# Side-chain swaps in an antibody against a DUF465 protein

How can one antibody surface suit greasy helical side chains, neighboring opposite charges and exposed backbone? That is the problem posed by this site on a DUF465 domain-containing protein from Rhodobacterales. All structures and binding effects here are computed predictions, not experimental measurements.

Target sequence: MTDTATELSGTIKEIEEVDGCIADLETDARRDPDSKAARHNKFAVRALRRYKDRLVADRDKLLGDLTSG

Starting antibody Fv: VH: EVTLKESGPALVKPTQTLTLTCTFSGFSLTTYNVGVGWIRQPPGKALEWLANIYWNDDKAYNPSLKNRLTISKDTSKNQVVLTMTNMDPVDTATYYCARLGGSSYDVWGQGTMVTVSS VL: DIQMTQSPSSLSASVGDRVTITCLASEDILQALAWYQQKPGKAPKLLIYAADRLGSGVPSRFSGSGSGTDYTLTISSLQPEDFATYYCQQFLNRPYTFGGGTKVEIK

This is the structural model for those sequences.
Amino acid sequence: MTDTATELSGTIKEIEEVDGCIADLETDARRDPDSKAARHNKFAVRALRRYKDRLVADRDKLLGDLTSG
Amino acid sequence: EVTLKESGPALVKPTQTLTLTCTFSGFSLTTYNVGVGWIRQPPGKALEWLANIYWNDDKAYNPSLKNRLTISKDTSKNQVVLTMTNMDPVDTATYYCARLGGSSYDVWGQGTMVTVSS
Amino acid sequence: DIQMTQSPSSLSASVGDRVTITCLASEDILQALAWYQQKPGKAPKLLIYAADRLGSGVPSRFSGSGSGTDYTLTISSLQPEDFATYYCQQFLNRPYTFGGGTKVEIK
């Protein structure tokens, strides 16, 4: 596996982990939606989505690099 | 506006060499991470990748056809040329050139039908 | 070589239906996958790149998903102009192989 493919694989795995965290936080927030904990979870989800946006940009760059030789 | 157009003979006899030219406009093959590829499609059948050429003059060939294919470019003319030797009736297909950007062919030519027949 | 298996090979559906087409890669392709639409007598048109990115000018009813070996193209509400054959292509390793195609017919 090339260095680019290794980095791409790691980035994809991290995106999957972040998605799992987001899903868990959203599920917990639905249990008691007006609670302080639900508001904290929604804030955490927003932060994780911004981080995911950076990871996805990295993935897209790495995918472009795979085909450039 | 990005366009590509394939040109070459419509009819080729078995054993002859096919030369196809892709003439494009709206982009330069000197731009980082840009390429042009060739793809063919036999009538009623699936698409088959043939070759790529990249801005840095790197080349990639389908291994099943590697001994028969040569790809080159003339960046001053906005042209890519594909040569395929020892043509056979099974090579009858529509031949497309397409711009490679990253991990996709995002703009395709209209295609040119090449028939290989005695 | 990385083999791309598309399923189904053909399908028939009504306007408004949700349509799902799958590509199975013989090994992990790390989301290096594109989807194309081809209408009869026409060149292919890019729909999706990088497994889940919408191509320029492509209607939002088209979407892509997947990772590893399993990838999906979804049309959320089939339209009459979506009558076409759909192909996936992997871009991880040479040869950059296509799937066998899925023909979508509209009733």

Numbering is sequential along each chain, and VH and VL mark the antibody's residues.

## Step 1: VH Y54->W

Does VH Y54->W affect how the starting design binds?

Prediction: It seems to, and binding improves greatly. In CDR-H2, both rings hydrogen-bond to the backbone of target T67, but packing shifts from target T67 and S68 to S68 and G69. VH D58 also meets G69, while VH N33 loses its hydrogen bond to S68. The larger ring probably covers the target's tail better. This becomes the running best.

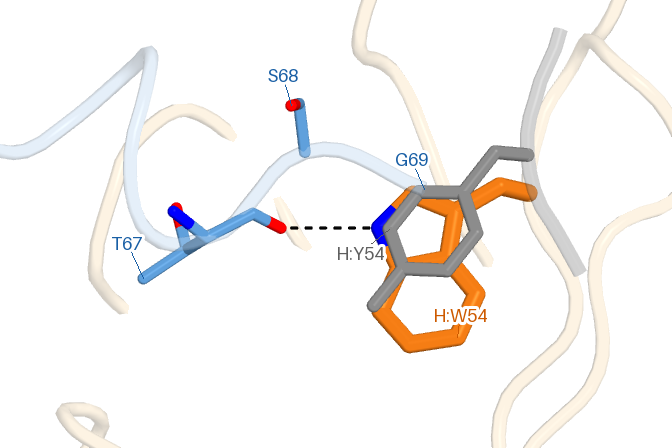
VH Y54->W, with the old side chain gray, the new one orange, and target T67, S68 and G69 blue. The close-ups each come from a single predicted structure, whose polar contacts are dashed; some don't hold up in repeat predictions, and the text doesn't count them.

## Step 2: VH D58->R

Any binding benefit from VH D58->R?

Prediction: None, it is a liability. This CDR-H2 position trades packing against target G69 for a hydrogen bond to the backbone of target S68. VH W54 loses touch with G69 too, suggesting that covering the tail matters more than the added bond. Aspartate stays.

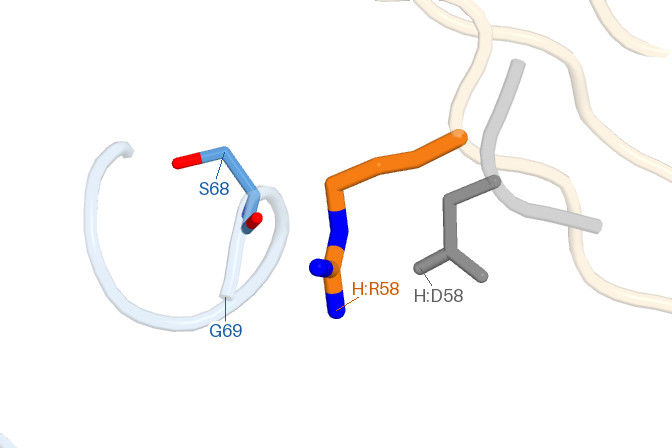
VH D58->R beside target S68 and G69.

## Step 3: VL R53->Y

Is VL R53->Y better, worse or the same as the running best?

Prediction: Far worse. The CDR-L2 arginine forms a salt bridge with target D60, despite lying near the positive target R59. Tyrosine cannot supply that charge pairing, and the variant cannot be placed reliably on the target. Arginine stays.

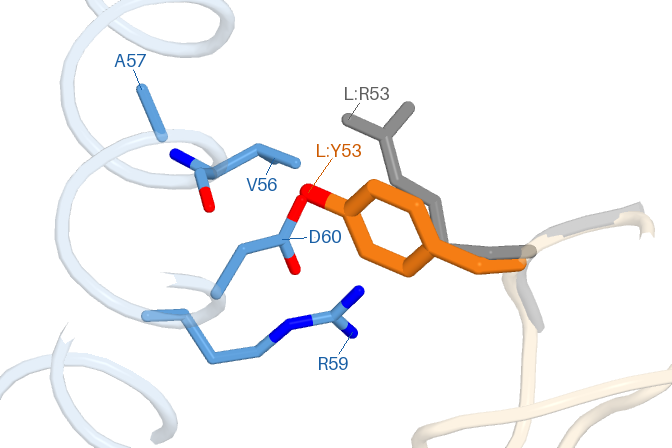
VL R53->Y laid onto the earlier design's pose, with target V56, A57, R59 and D60.

## Step 4: VL R94->Q

Does VL R94->Q tighten or loosen the modelled complex?

Prediction: It loosens it greatly, so the swap is dropped. This CDR-L3 arginine only grazes target S68 and G69, yet glutamine leaves the binding arrangement uncertain. Such slight contacts do not explain the loss, though positive charge may help near the end of this acidic target.

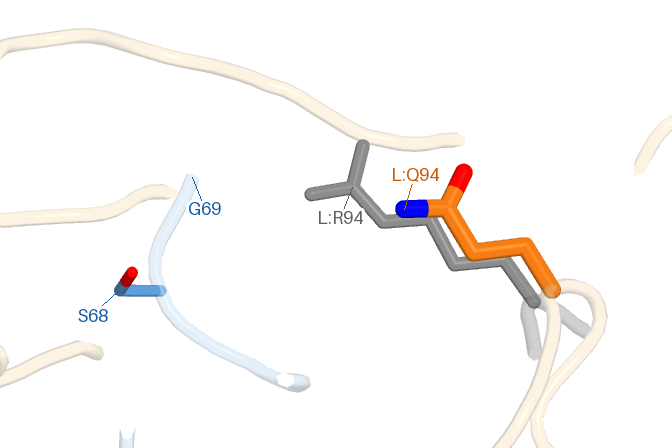
VL R94->Q near target S68 and G69.

## Step 5: VL R53->N

Hypothetically, would VL R53->N leave this antibody worse at binding the target, or better?

Prediction: Much worse, and the swap is set aside. Asparagine is polar but short and neutral, so it cannot reproduce the salt bridge to target D60. No dependable structure of the complex emerges.

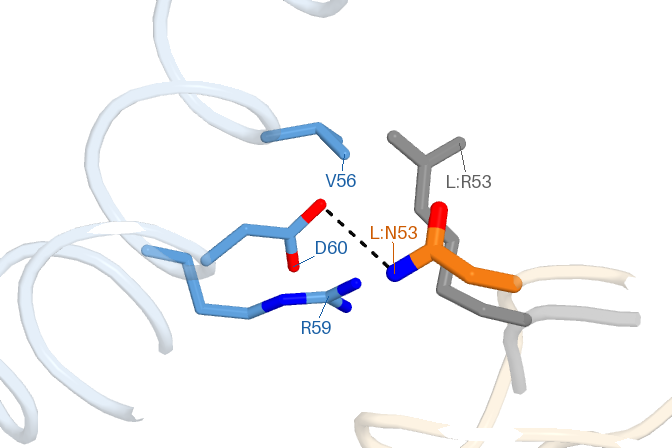
VL R53->N with target V56, R59 and D60.

## Step 6: VL R53->H

Does VL R53->H change how the antibody binds?

Prediction: It seems to, and binding weakens sharply. The model finds no trustworthy placement. Histidine is shorter than arginine and mostly uncharged at neutral pH, probably making it a poor partner for target D60. The running best stands.

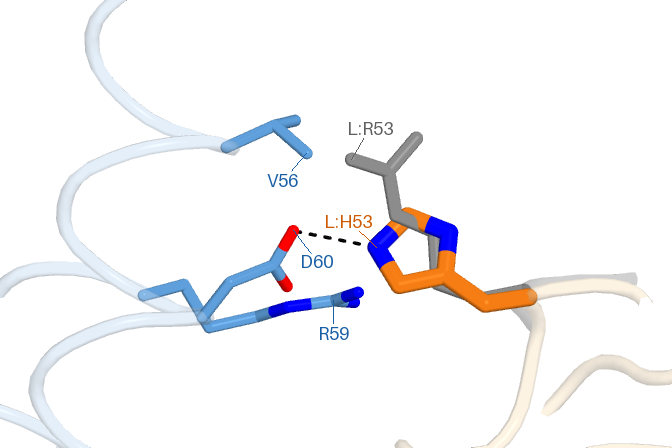
VL R53->H with target V56, R59 and D60.

## Step 7: VL R53->K

Is anything gained from VL R53->K?

Prediction: No, it costs binding. Lysine keeps the salt bridge, rests against target D60 and avoids the close approach to target R59. The milder loss than with neutral replacements suggests that charge matters. The contacts do not explain why arginine, which stays, does better.

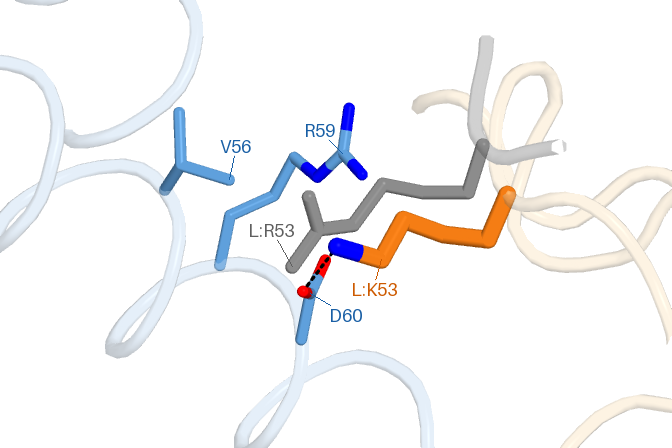
VL R53->K with target V56, R59 and D60.

## Step 8: VL Y96->H

How does VL Y96->H compare with the running best?

Prediction: It is far worse and is dropped. The CDR-L3 tyrosine only brushes target T67, but with histidine the complex has no reliable geometry. A smaller, more polar ring may support this part of the binding surface poorly.

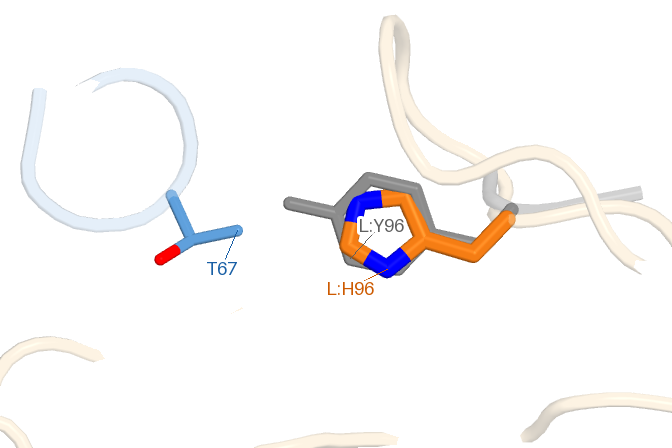
VL Y96->H beside target T67.

## Step 9: VL L92->K

In the model, does VL L92->K tighten or loosen the complex?

Prediction: It tightens it, and the swap joins the running best. Leucine in CDR-L3 lies against target L66, which lysine hardly reaches. Elsewhere, VH L100 gains packing with target T67, while the VH G102 backbone loses its hydrogen bond to that residue. These exchanges do not clearly explain the gain.

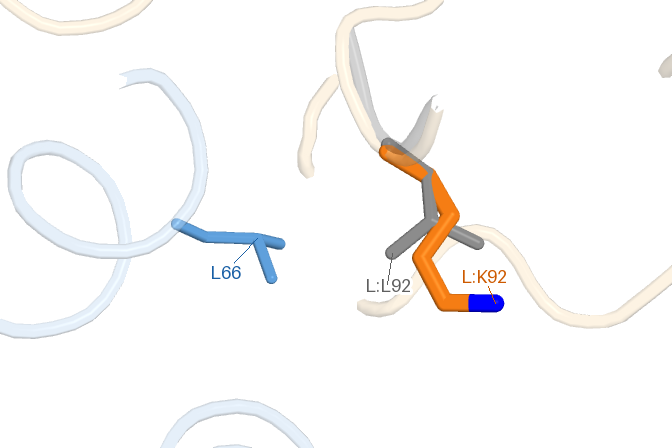
VL L92->K beside target L66.

## Step 10: VL R53->W

Would VL R53->W be expected to give a worse binder for this target, or a better one?

Prediction: A far worse one, so arginine remains. The variant has no credible arrangement on the target. A broad aromatic surface apparently cannot replace the salt bridge to target D60.

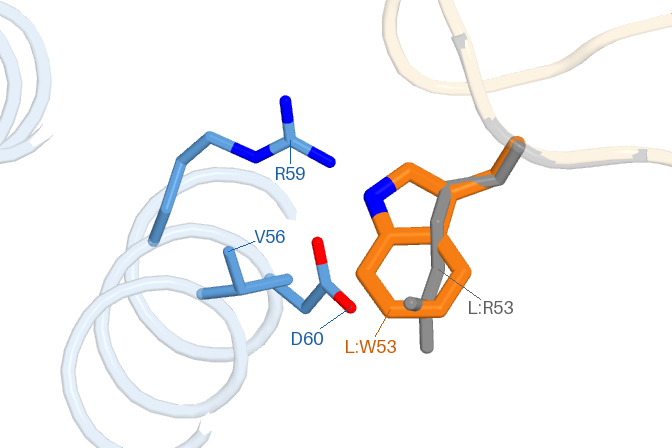
VL R53->W laid onto the earlier design's pose, with target V56, R59 and D60.

## Step 11: VH W54->F

Does VH W54->F have an effect on binding?

Prediction: It appears to, and binding weakens. Phenylalanine packs against target T67 and S68, but misses G69 and cannot hydrogen-bond to the T67 backbone. Nearby hydrogen bonds rearrange: VH N33 trades the target G64 backbone for target D65 and S68, VL Y96 gains the T67 backbone, and VL R94 loses the S68 backbone. Tryptophan stays, perhaps favored because it alone of the rings tried both donates a hydrogen bond and reaches G69.

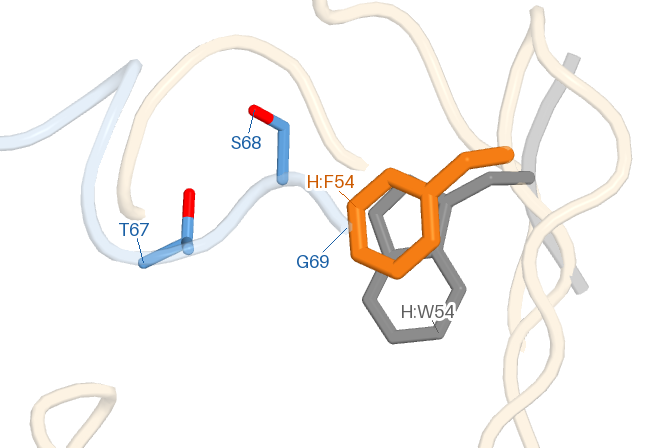
VH W54->F with target T67, S68 and G69.

## Step 12: VL R53->E

Any binding benefit from VL R53->E?

Prediction: None, it is a severe liability and is dropped. Glutamate puts negative charge where arginine pairs with target D60. Any attraction to target R59 seems insufficient to compensate, though the modelled complex is too uncertain to show contacts.

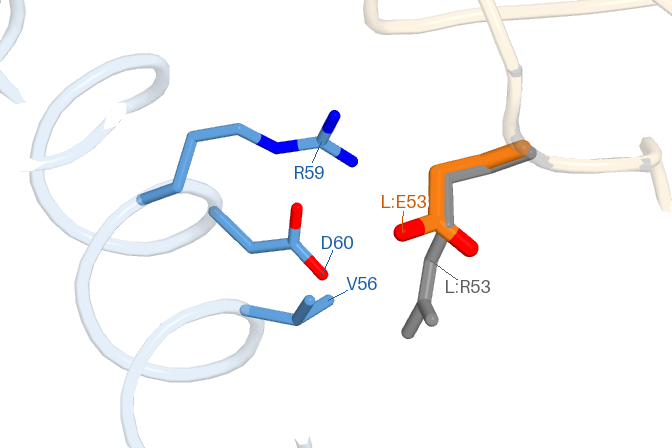
VL R53->E laid onto the earlier design's pose, with target V56, R59 and D60.

## Step 13: VL A32->G

Is VL A32->G better, worse or the same as the running best?

Prediction: Much worse. This CDR-L1 alanine makes only glancing contact with target L63 and L66, yet without its methyl group the model cannot settle on a placement. Glycine may make the loop too flexible or leave a small gap. Alanine stays.

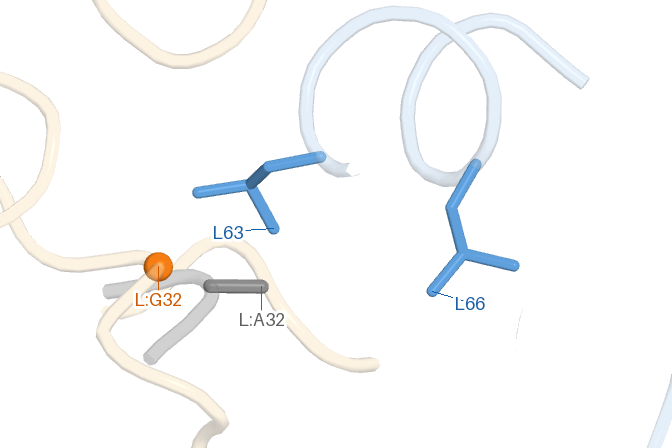
VL A32->G near target L63 and L66.

## Step 14: VL K92->Y

Does VL K92->Y tighten or loosen the computed complex?

Prediction: Neither, binding is about the same and lysine stays. Tyrosine restores packing against target L66, and VL L30 gains contact with target I12. Positive charge therefore seems unnecessary here. Both lysine and tyrosine have polar tips, which may suit this position better than leucine does.

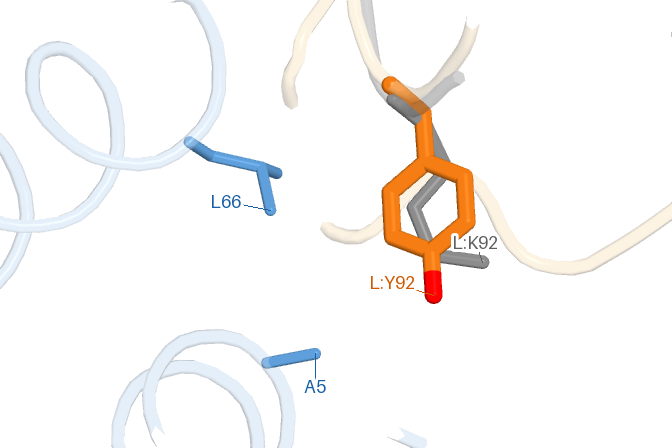
VL K92->Y with target A5 and L66.

## Step 15: VL Y96->W

Hypothetically, would the antibody hold the target worse or better with VL Y96->W?

Prediction: Better, and the swap joins the running best. Tyrosine by now packs against target T67, as does its replacement. The VH G102 backbone regains its hydrogen bond to T67, while VH L100 loses its packing there. The order of histidine, tyrosine and tryptophan suggests that a larger ring fills this space better.

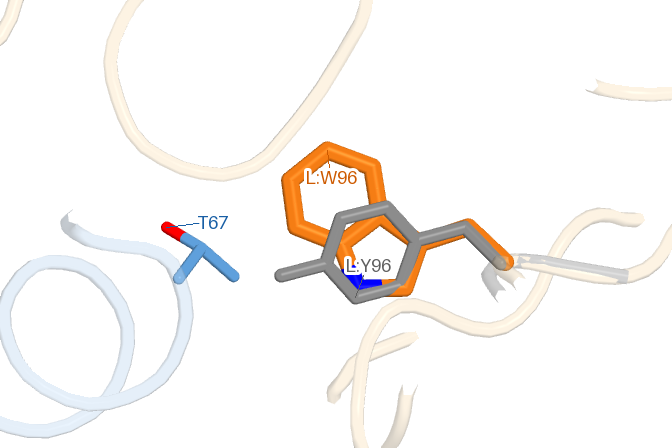
VL Y96->W beside target T67.

## Step 16: VL L30->M

Does VL L30->M affect binding?

Prediction: It seems to, and binding weakens. Leucine in CDR-L1 sits against target A5, L8 and S9 on a helix face. Methionine keeps A5 and L8 but exchanges S9 for target M1. Branched leucine probably fits the helix better than the more flexible chain, and it stays.

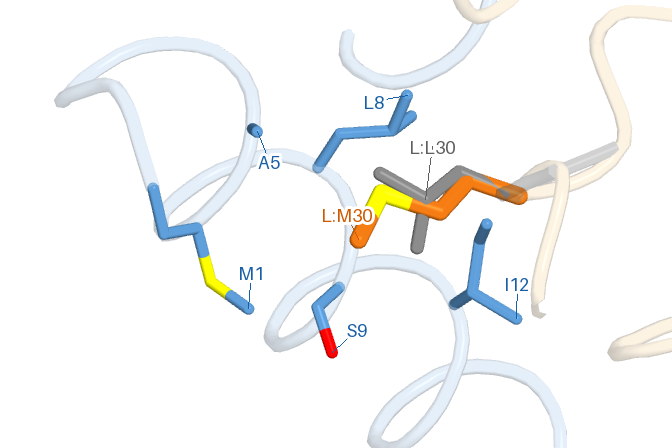
VL L30->M with target M1, A5, L8, S9 and I12.

## What does this target want from a binder?

The best design carries VH Y54->W, VL L92->K and VL Y96->W. It is predicted to bind far better than the start, with a confidently modelled interface.

Its sequence: VH: EVTLKESGPALVKPTQTLTLTCTFSGFSLTTYNVGVGWIRQPPGKALEWLANIWWNDDKAYNPSLKNRLTISKDTSKNQVVLTMTNMDPVDTATYYCARLGGSSYDVWGQGTMVTVSS VL: DIQMTQSPSSLSASVGDRVTITCLASEDILQALAWYQQKPGKAPKLLIYAADRLGSGVPSRFSGSGSGTDYTLTISSLQPEDFATYYCQQFKNRPWTFGGGTKVEIK

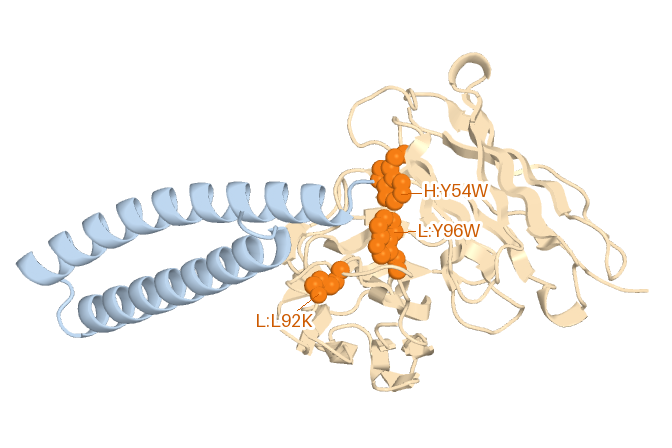
The whole final complex, with the target pale blue, the binder pale orange and side chains that differ from the start as orange spheres.

Around target T67, S68 and G69, the predictions favor large aromatic rings: tryptophan at VH 54 for packing and a backbone hydrogen bond, and tryptophan at VL 96 against T67. They also favor keeping VH D58 and VL R94 beside this tail.

At the charged patch, they favor arginine at VL 53 opposite target D60, with lysine a weaker substitute. VL Q31, A50 and D52 engage target R59 in the model, though no swap tests them. Against the helices, the preferred side chains are leucine at VL 30, alanine at VL 32, and lysine or tyrosine at VL 92.

The predictions argue against neutral or acidic residues at VL 53, smaller rings at VH 54 or VL 96, and assuming that a residue with little direct contact is free to change.